# Sequence changes in a nanobody against anthranilate 1,2-dioxygenase

The target was the small subunit of anthranilate 1,2-dioxygenase from Vibrio.

Target sequence: MSVESIRQFLYKKSLLCDQKKWDEYIELFDENSEFHIPQWESELVHTTDPKAQMSLLYYSDRSGLEDRVFRIRTDKSAACKPLPRTMHEITNVIAEQDEHGNYKVTNNWVTHYHRFEVSDYFYGRSEYTLKPVDDDWKILRKFSVLLNDKVNHVLDFYHV

Starting nanobody, numbered sequentially along the chain: QVQLQESGGGLVQAGGSLRLSCAASGNTSSIKNLGWYRQAPGKEREFVAAIFKSGSTHYADSVKGRFTISRDNAKNTVYLQMNSLKPEDTAVYYCASVRQKYWGQGTQVTVSS

Co-folded model of the target and the binder:
Amino acid sequence: MSVESIRQFLYKKSLLCDQKKWDEYIELFDENSEFHIPQWESELVHTTDPKAQMSLLYYSDRSGLEDRVFRIRTDKSAACKPLPRTMHEITNVIAEQDEHGNYKVTNNWVTHYHRFEVSDYFYGRSEYTLKPVDDDWKILRKFSVLLNDKVNHVLDFYHV
Amino acid sequence: QVQLQESGGGLVQAGGSLRLSCAASGNTSSIKNLGWYRQAPGKEREFVAAIFKSGSTHYADSVKGRFTISRDNAKNTVYLQMNSLKPEDTAVYYCASVRQKYWGQGTQVTVSS
């Protein structure tokens, strides 16, 4: 069933990210996929247009994710200390097919992480546009609103 | 469905310079991040340099300061400017997508002492 298939896809995405299986994780995204985490301007208003407004993270296509993964693998600096251990929890998945045969999918998420004996978390809501490909999916768009944004905290794609 | 064609290799004396080109054709919208790799006889293929859509660049330690990667998006072409060449730079140089899905046929660079 397409809804259960979508749940399994989101669980797979989270597991691949948590296991740091970067090549398999990247392949879940279409080459032209958008990855967007908007910035909050006030307590109730976040930005929406990544071309005119600030974002916490924005990749206009998959090349940004590829660049970031490349840096993770090749940066020899001591500042690239061990990546945090992460666990993504995915809940409240709702999916509707659009007029193009793609699926608009929303969910809640919590990402727990641990590094240097400190545990913390991020949480929020995500919107996806998923394209069916054979018996599987590709991400055309990931839009994730971070609800507990933190001043001076470094955010990366694997926190969301 | 994407073809990568290298050119600009050849024989050069140590201390000299060469400029390699990698022209992309076919479905060029899928080739946003490109790099150079090289393989010397009897050795494994190794990373040399990469350039990403954003313009960010990365280099192997062995070539930093001597090699410069650049791109011309209008021509779908990536360049590797190689200066201060050393005999240990002798190799077949390959253009490839950063995810290594597409590879060129390679161009020979030979640096004589």

All structures and outcomes were computed rather than measured, with the effect of each change inferred from the predicted interface.

## Asn33Ser and Ala50Trp

The binder's Asn33, in CDR1, hydrogen-bonded to target Glu66 and the Ser63 backbone, while Ala50, in CDR2, grazed target Phe70. The Asn33Ser/Ala50Trp variant was predicted to be a worse binder than the starting design, which remained the reference. Ser33 bonded to target Asp67 instead, and Trp50 lay against Phe70, but the binder's Lys32 and Lys53 lost their packing against target Asp61. Either change could have been responsible.

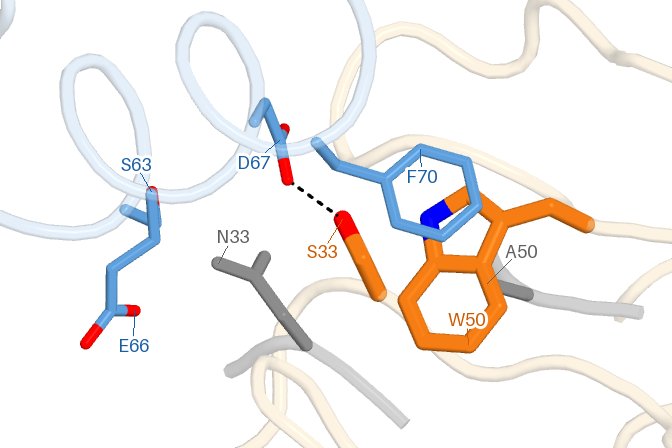
Asn33Ser and Ala50Trp near target Ser63, Glu66, Asp67 and Phe70, with old side chains gray, new ones orange and target residues blue. Only one of the repeated predictions is pictured each time, with dashes for its possible hydrogen bonds; a bond that most other predictions lack is treated as absent in the text.

## Ser30Ala

Ser30, in CDR1, only brushed target Glu31. Introducing Ser30Ala left predicted binding steady, and the change was not kept. Alanine made the same marginal contact, suggesting that the hydroxyl contributed little.

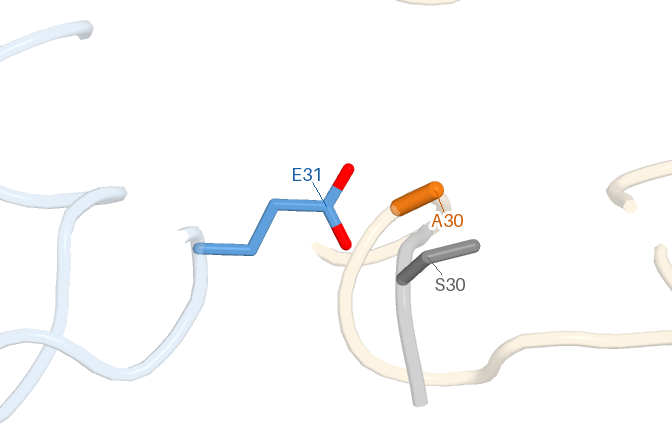
Ser30Ala beside target Glu31.

## Lys32Arg

Lys32, in CDR1, formed a salt bridge with target Asp61, rested against Ser63, and hydrogen-bonded to target Asn32 and the Glu31 backbone. The Lys32Arg variant's predicted affinity was higher, and it became the reference. Arginine preserved these contacts, while the binder's Ser29 and Ser30 gained hydrogen bonds to target Asn32 and Glu31, respectively. Its broader charged group may have settled the loop more favorably.

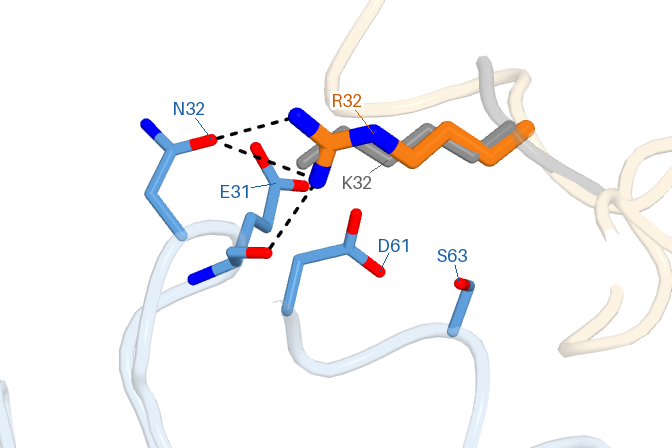
Lys32Arg among target Glu31, Asn32, Asp61 and Ser63.

## His58Met

His58, in CDR2, lay against target Phe70 and Arg71. The His58Met variant was modelled as a better binder and became the reference. Methionine contacted target Phe70, Thr74 and Asp75, although hydrogen bonds to target Glu66 and Asp67 disappeared elsewhere. A more hydrophobic side chain probably suited the aromatic ring of Phe70.

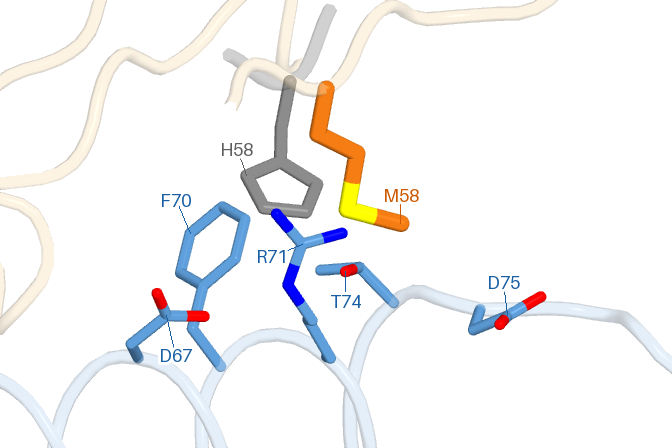
His58Met near target Phe70, Arg71, Thr74 and Asp75.

## Arg32Met

The binder's Arg32 engaged target Glu31, Asn32, Asp61 and Ser63. With Arg32Met, predicted binding was far looser, so arginine stayed. Methionine found no stable contact, and the binder's Ser29 and Lys53 also lost hydrogen bonds. This polar patch apparently required the positive charge and hydrogen-bond donors shared by lysine and arginine.

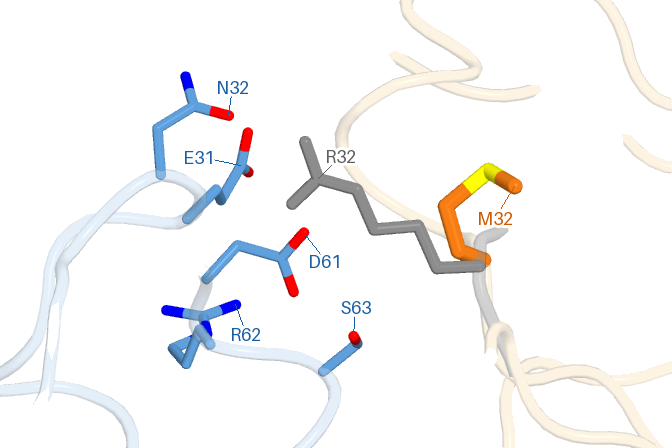
Arg32Met among target Glu31, Asn32, Asp61 and Ser63.

## Ser54Asn

Ser54, in CDR2, lay just within reach of target Asp67. The Ser54Asn variant's computed affinity was about the same, and the reference stood. Asparagine remained equally peripheral, and the binder's Asn27 and Ser29 lost hydrogen bonds at no evident cost.

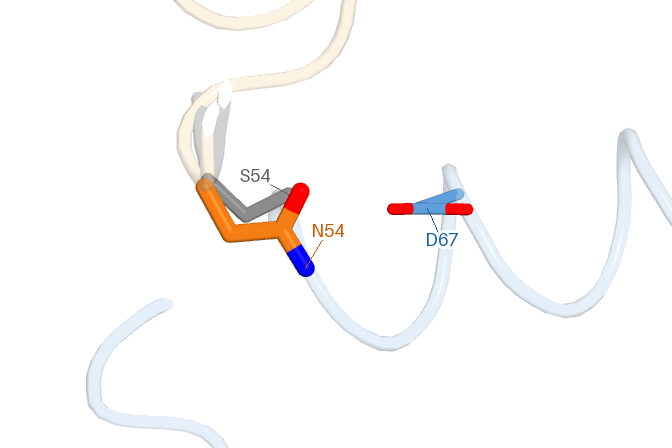
Ser54Asn beside target Asp67.

## Ser30Met and Ser54Asp

The binder's Ser30 hydrogen-bonded to target Glu31, while Ser54 skimmed target Asp67. The Ser30Met/Ser54Asp variant was predicted to be a far worse binder and was dropped. Neither new residue held a contact, and the binder's Asn27 and Ser29 lost their bonds to target Glu31 and Asn32. Asp54 may have been repelled by Asp67, or methionine may have disturbed CDR1; the two effects were not separated.

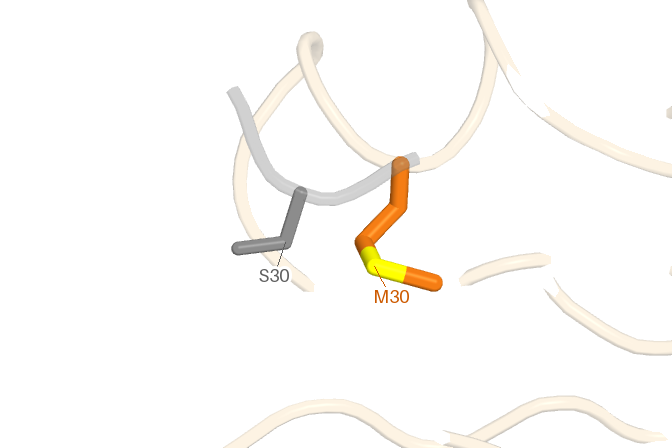
Ser30Met, with the earlier binder laid onto the variant's pose.

## Ser30Asn and Asn33Tyr

In CDR1, Ser30 bonded to target Glu31, and Asn33 to the backbone of target Ser63. Introducing Ser30Asn and Asn33Tyr greatly loosened predicted binding, and neither was kept. Asn30 touched Glu31 without the hydrogen bond, Tyr33 had no lasting partner, and neighboring CDR1 contacts were lost. Tyrosine was plausibly too bulky for the space asparagine had occupied, though it was not tested alone.

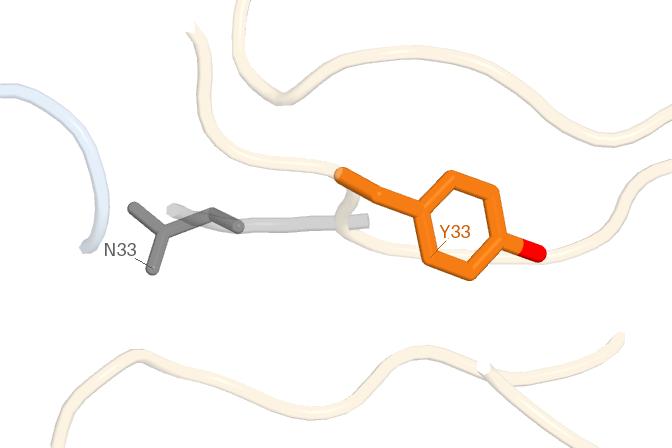
Asn33Tyr, with the earlier binder laid onto the variant's pose.

## Phe52Asp and Val98Tyr

Phe52, in CDR2, covered target Asp67, Phe70 and Arg71, and Val98, in CDR3, also met Phe70. The Phe52Asp/Val98Tyr variant's predicted affinity was far lower, leaving the reference unchanged. The binder could not be placed reliably, so no new contacts could be read. Aspartate may have traded aromatic packing for repulsion by Asp67, and tyrosine may have crowded the target helix.

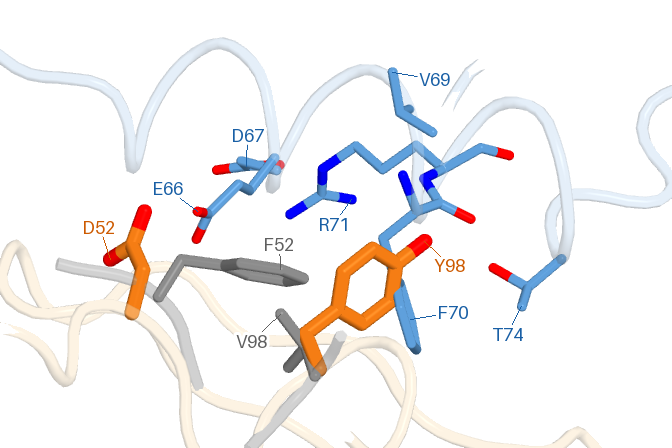
Phe52Asp and Val98Tyr laid onto the reference pose, near target Asp67, Phe70 and Arg71.

## Met58Leu

The binder's Met58 touched target Phe70, Thr74 and Asp75. The Met58Leu variant was predicted to be about as good a binder as the reference, which was retained. Leucine kept only the Phe70 contact, and the backbone of binder Thr57 gained a hydrogen bond to target Arg71. Hydrophobic contact with Phe70 therefore seemed more important than reaching Thr74 and Asp75.

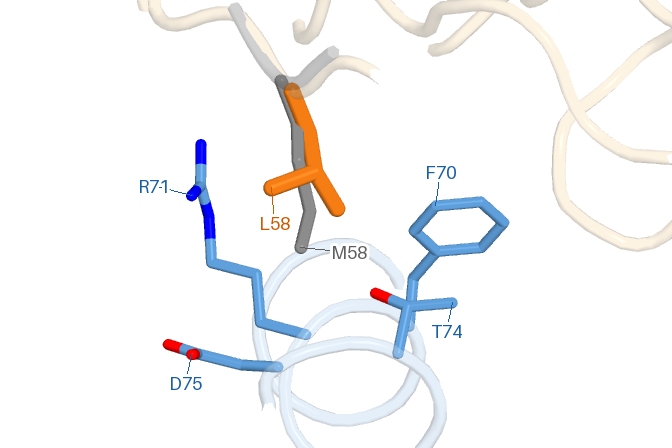
Met58Leu near target Phe70, Arg71, Thr74 and Asp75.

## Asn33Tyr and Thr57Ile

The binder's Asn33 bonded to the backbone of target Ser63, while Thr57, in CDR2, grazed target Arg71. With Asn33Tyr and Thr57Ile, modelled binding was far looser, and both were discarded. The binder's placement was too uncertain to interpret. Another large loss involving Tyr33 cast suspicion on that residue without clearing Ile57.

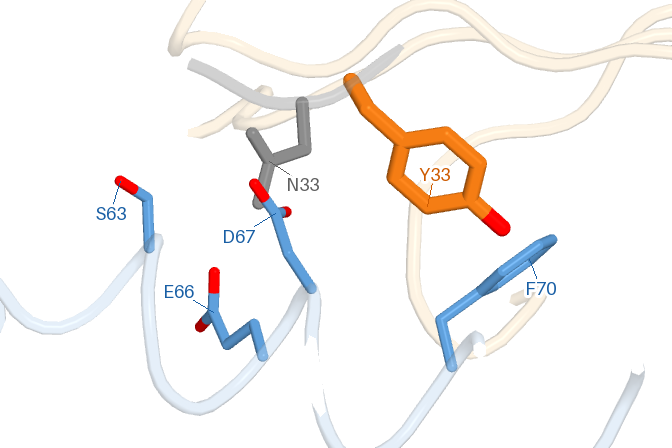
Asn33Tyr near target Ser63, Glu66, Asp67 and Phe70.

## Ile31Val and Arg99Met

Ile31, in CDR1, had no stable target contact. Arg99, in CDR3, formed salt bridges with target Asp23 and Glu27 and lay against Ile26 and Glu66, but sat near the positive target Arg62. The Ile31Val/Arg99Met variant's predicted affinity was higher, and it became the reference.

Val31 likewise had no partner, while Met99 nestled against target Asp23, Ile26 and Glu66. The binder's Lys101 took over the salt bridge to Glu27, and its Asn33 regained the bond to Glu66. Relieving charge repulsion while preserving packing could explain the gain, although Val31 may also have contributed.

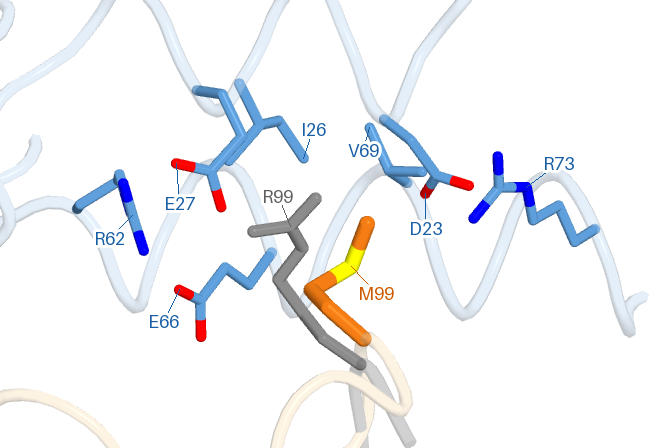
Arg99Met among target Asp23, Ile26, Glu27, Arg62 and Glu66.

## Ser30Lys and Met58Trp

The binder's Ser30 bonded to target Glu31, and Met58 now rested on target Phe70 and Arg71. The Ser30Lys/Met58Trp variant was computed to bind about as well as the reference and was not adopted. Lys30 formed a salt bridge with Glu31, and Trp58 spanned target Phe70, Thr74 and Asp75. These gains were perhaps offset as the binder's Asn27 lost its Glu31 bond and its Ala50 and Val98 lost packing against Phe70.

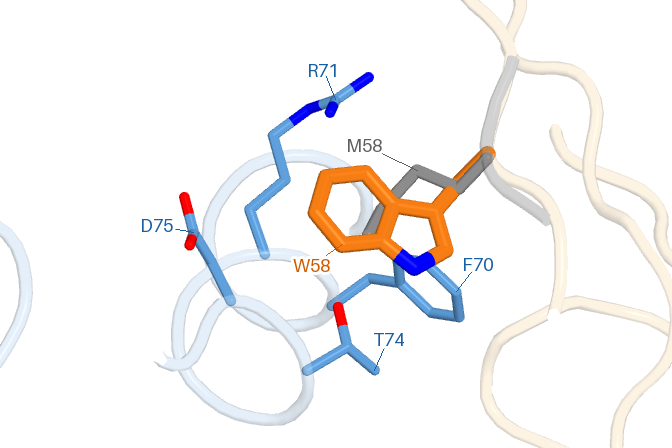
Met58Trp near target Phe70, Arg71, Thr74 and Asp75.

## Ser54Pro

The binder's Ser54 still made only glancing contact with target Asp67. Introducing Ser54Pro loosened predicted binding, so serine stayed. Proline touched Asp67 just as lightly, so the contacts did not explain the loss. Its ring may have restricted the CDR2 backbone unfavorably.

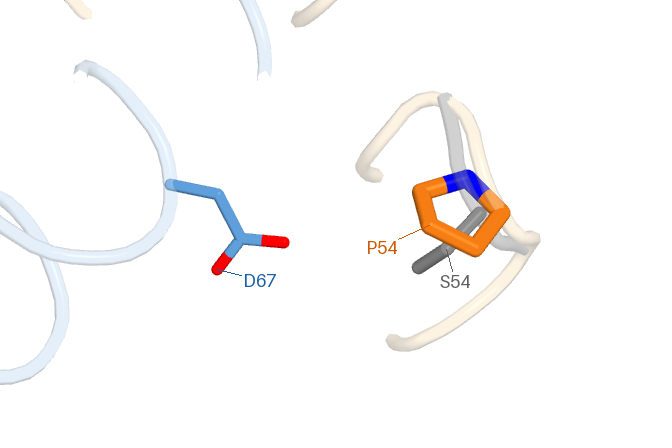
Ser54Pro beside target Asp67.

## Ser30Ala in a different background

Unlike in the starting design, the binder's Ser30 now hydrogen-bonded to target Glu31. The Ser30Ala variant's predicted affinity was about the same, and the reference stood. Alanine scarcely reached Glu31, suggesting that this bond was dispensable.

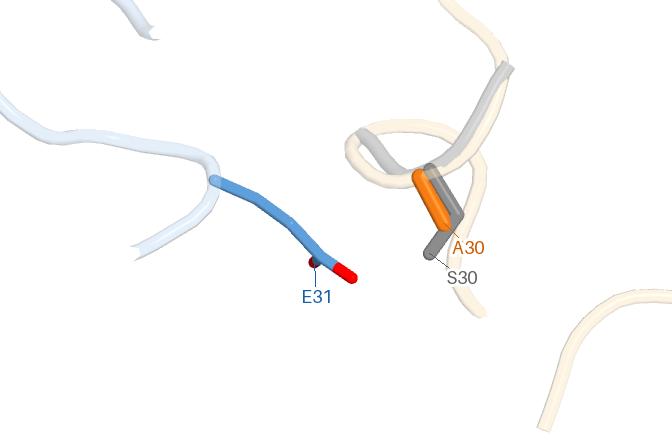
Ser30Ala next to target Glu31.

## Ser29Ala

Ser29, in CDR1, lightly touched target Glu31 and Asn32. The Ser29Ala variant was modelled as roughly as good a binder and was not carried forward. Alanine made the same faint contacts, so there was probably little to lose.

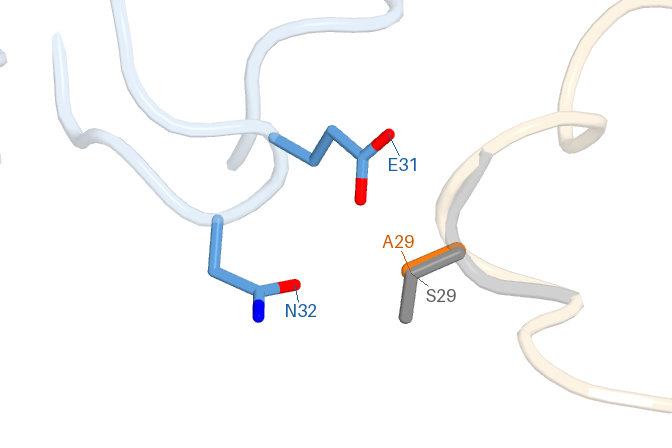
Ser29Ala beside target Glu31 and Asn32.

## Ala50Val

The binder's Ala50 now sat against target Phe70. With Ala50Val, predicted binding held steady, and alanine was retained. Valine kept that contact and the binder's Phe52 gained one with target Arg71, so a little extra bulk seemed tolerated but unrewarded.

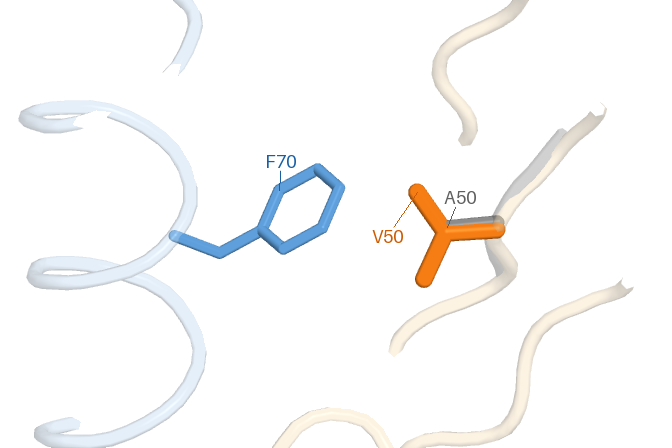
Ala50Val beside target Phe70.

## The resulting design

The best design carried Ile31Val, Lys32Arg, His58Met and Arg99Met. It was predicted to bind far better than the starting nanobody, with a confidently modelled interface.

Final sequence: QVQLQESGGGLVQAGGSLRLSCAASGNTSSVRNLGWYRQAPGKEREFVAAIFKSGSTMYADSVKGRFTISRDNAKNTVYLQMNSLKPEDTAVYYCASVMQKYWGQGTQVTVSS

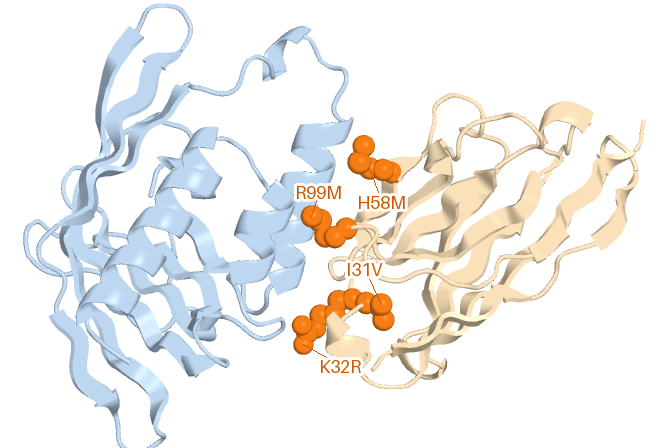
The final complex, with the target pale blue, the binder pale orange and the changed side chains as orange spheres.

## What the target wanted from a binder

The predictions favored a hydrophobic cluster around target Phe70, formed by the binder's Phe47, Ala50, Phe52, Met58 and Val98. At position 58, methionine surpassed histidine, and leucine served about equally well.

They also favored positive side chains at binder positions 32 and 53 facing target Asp61, with arginine best at 32, and Asn33 bonding to target Ser63 and Glu66. In CDR3, uncharged Met99, introduced alongside Val31, appeared to suit the surface near target Arg62, with the binder's Lys101 pairing with target Glu27. Binder positions 29, 30 and 54 accepted conservative changes without benefit.

The predictions argued against removing the charge at binder position 32 or placing proline at 54. Less certainly, because these changes came in pairs, they disfavored replacing Asn33, aspartate at 52 or 54 near target Asp67, methionine at 30, and large aromatic side chains at 50 or 98.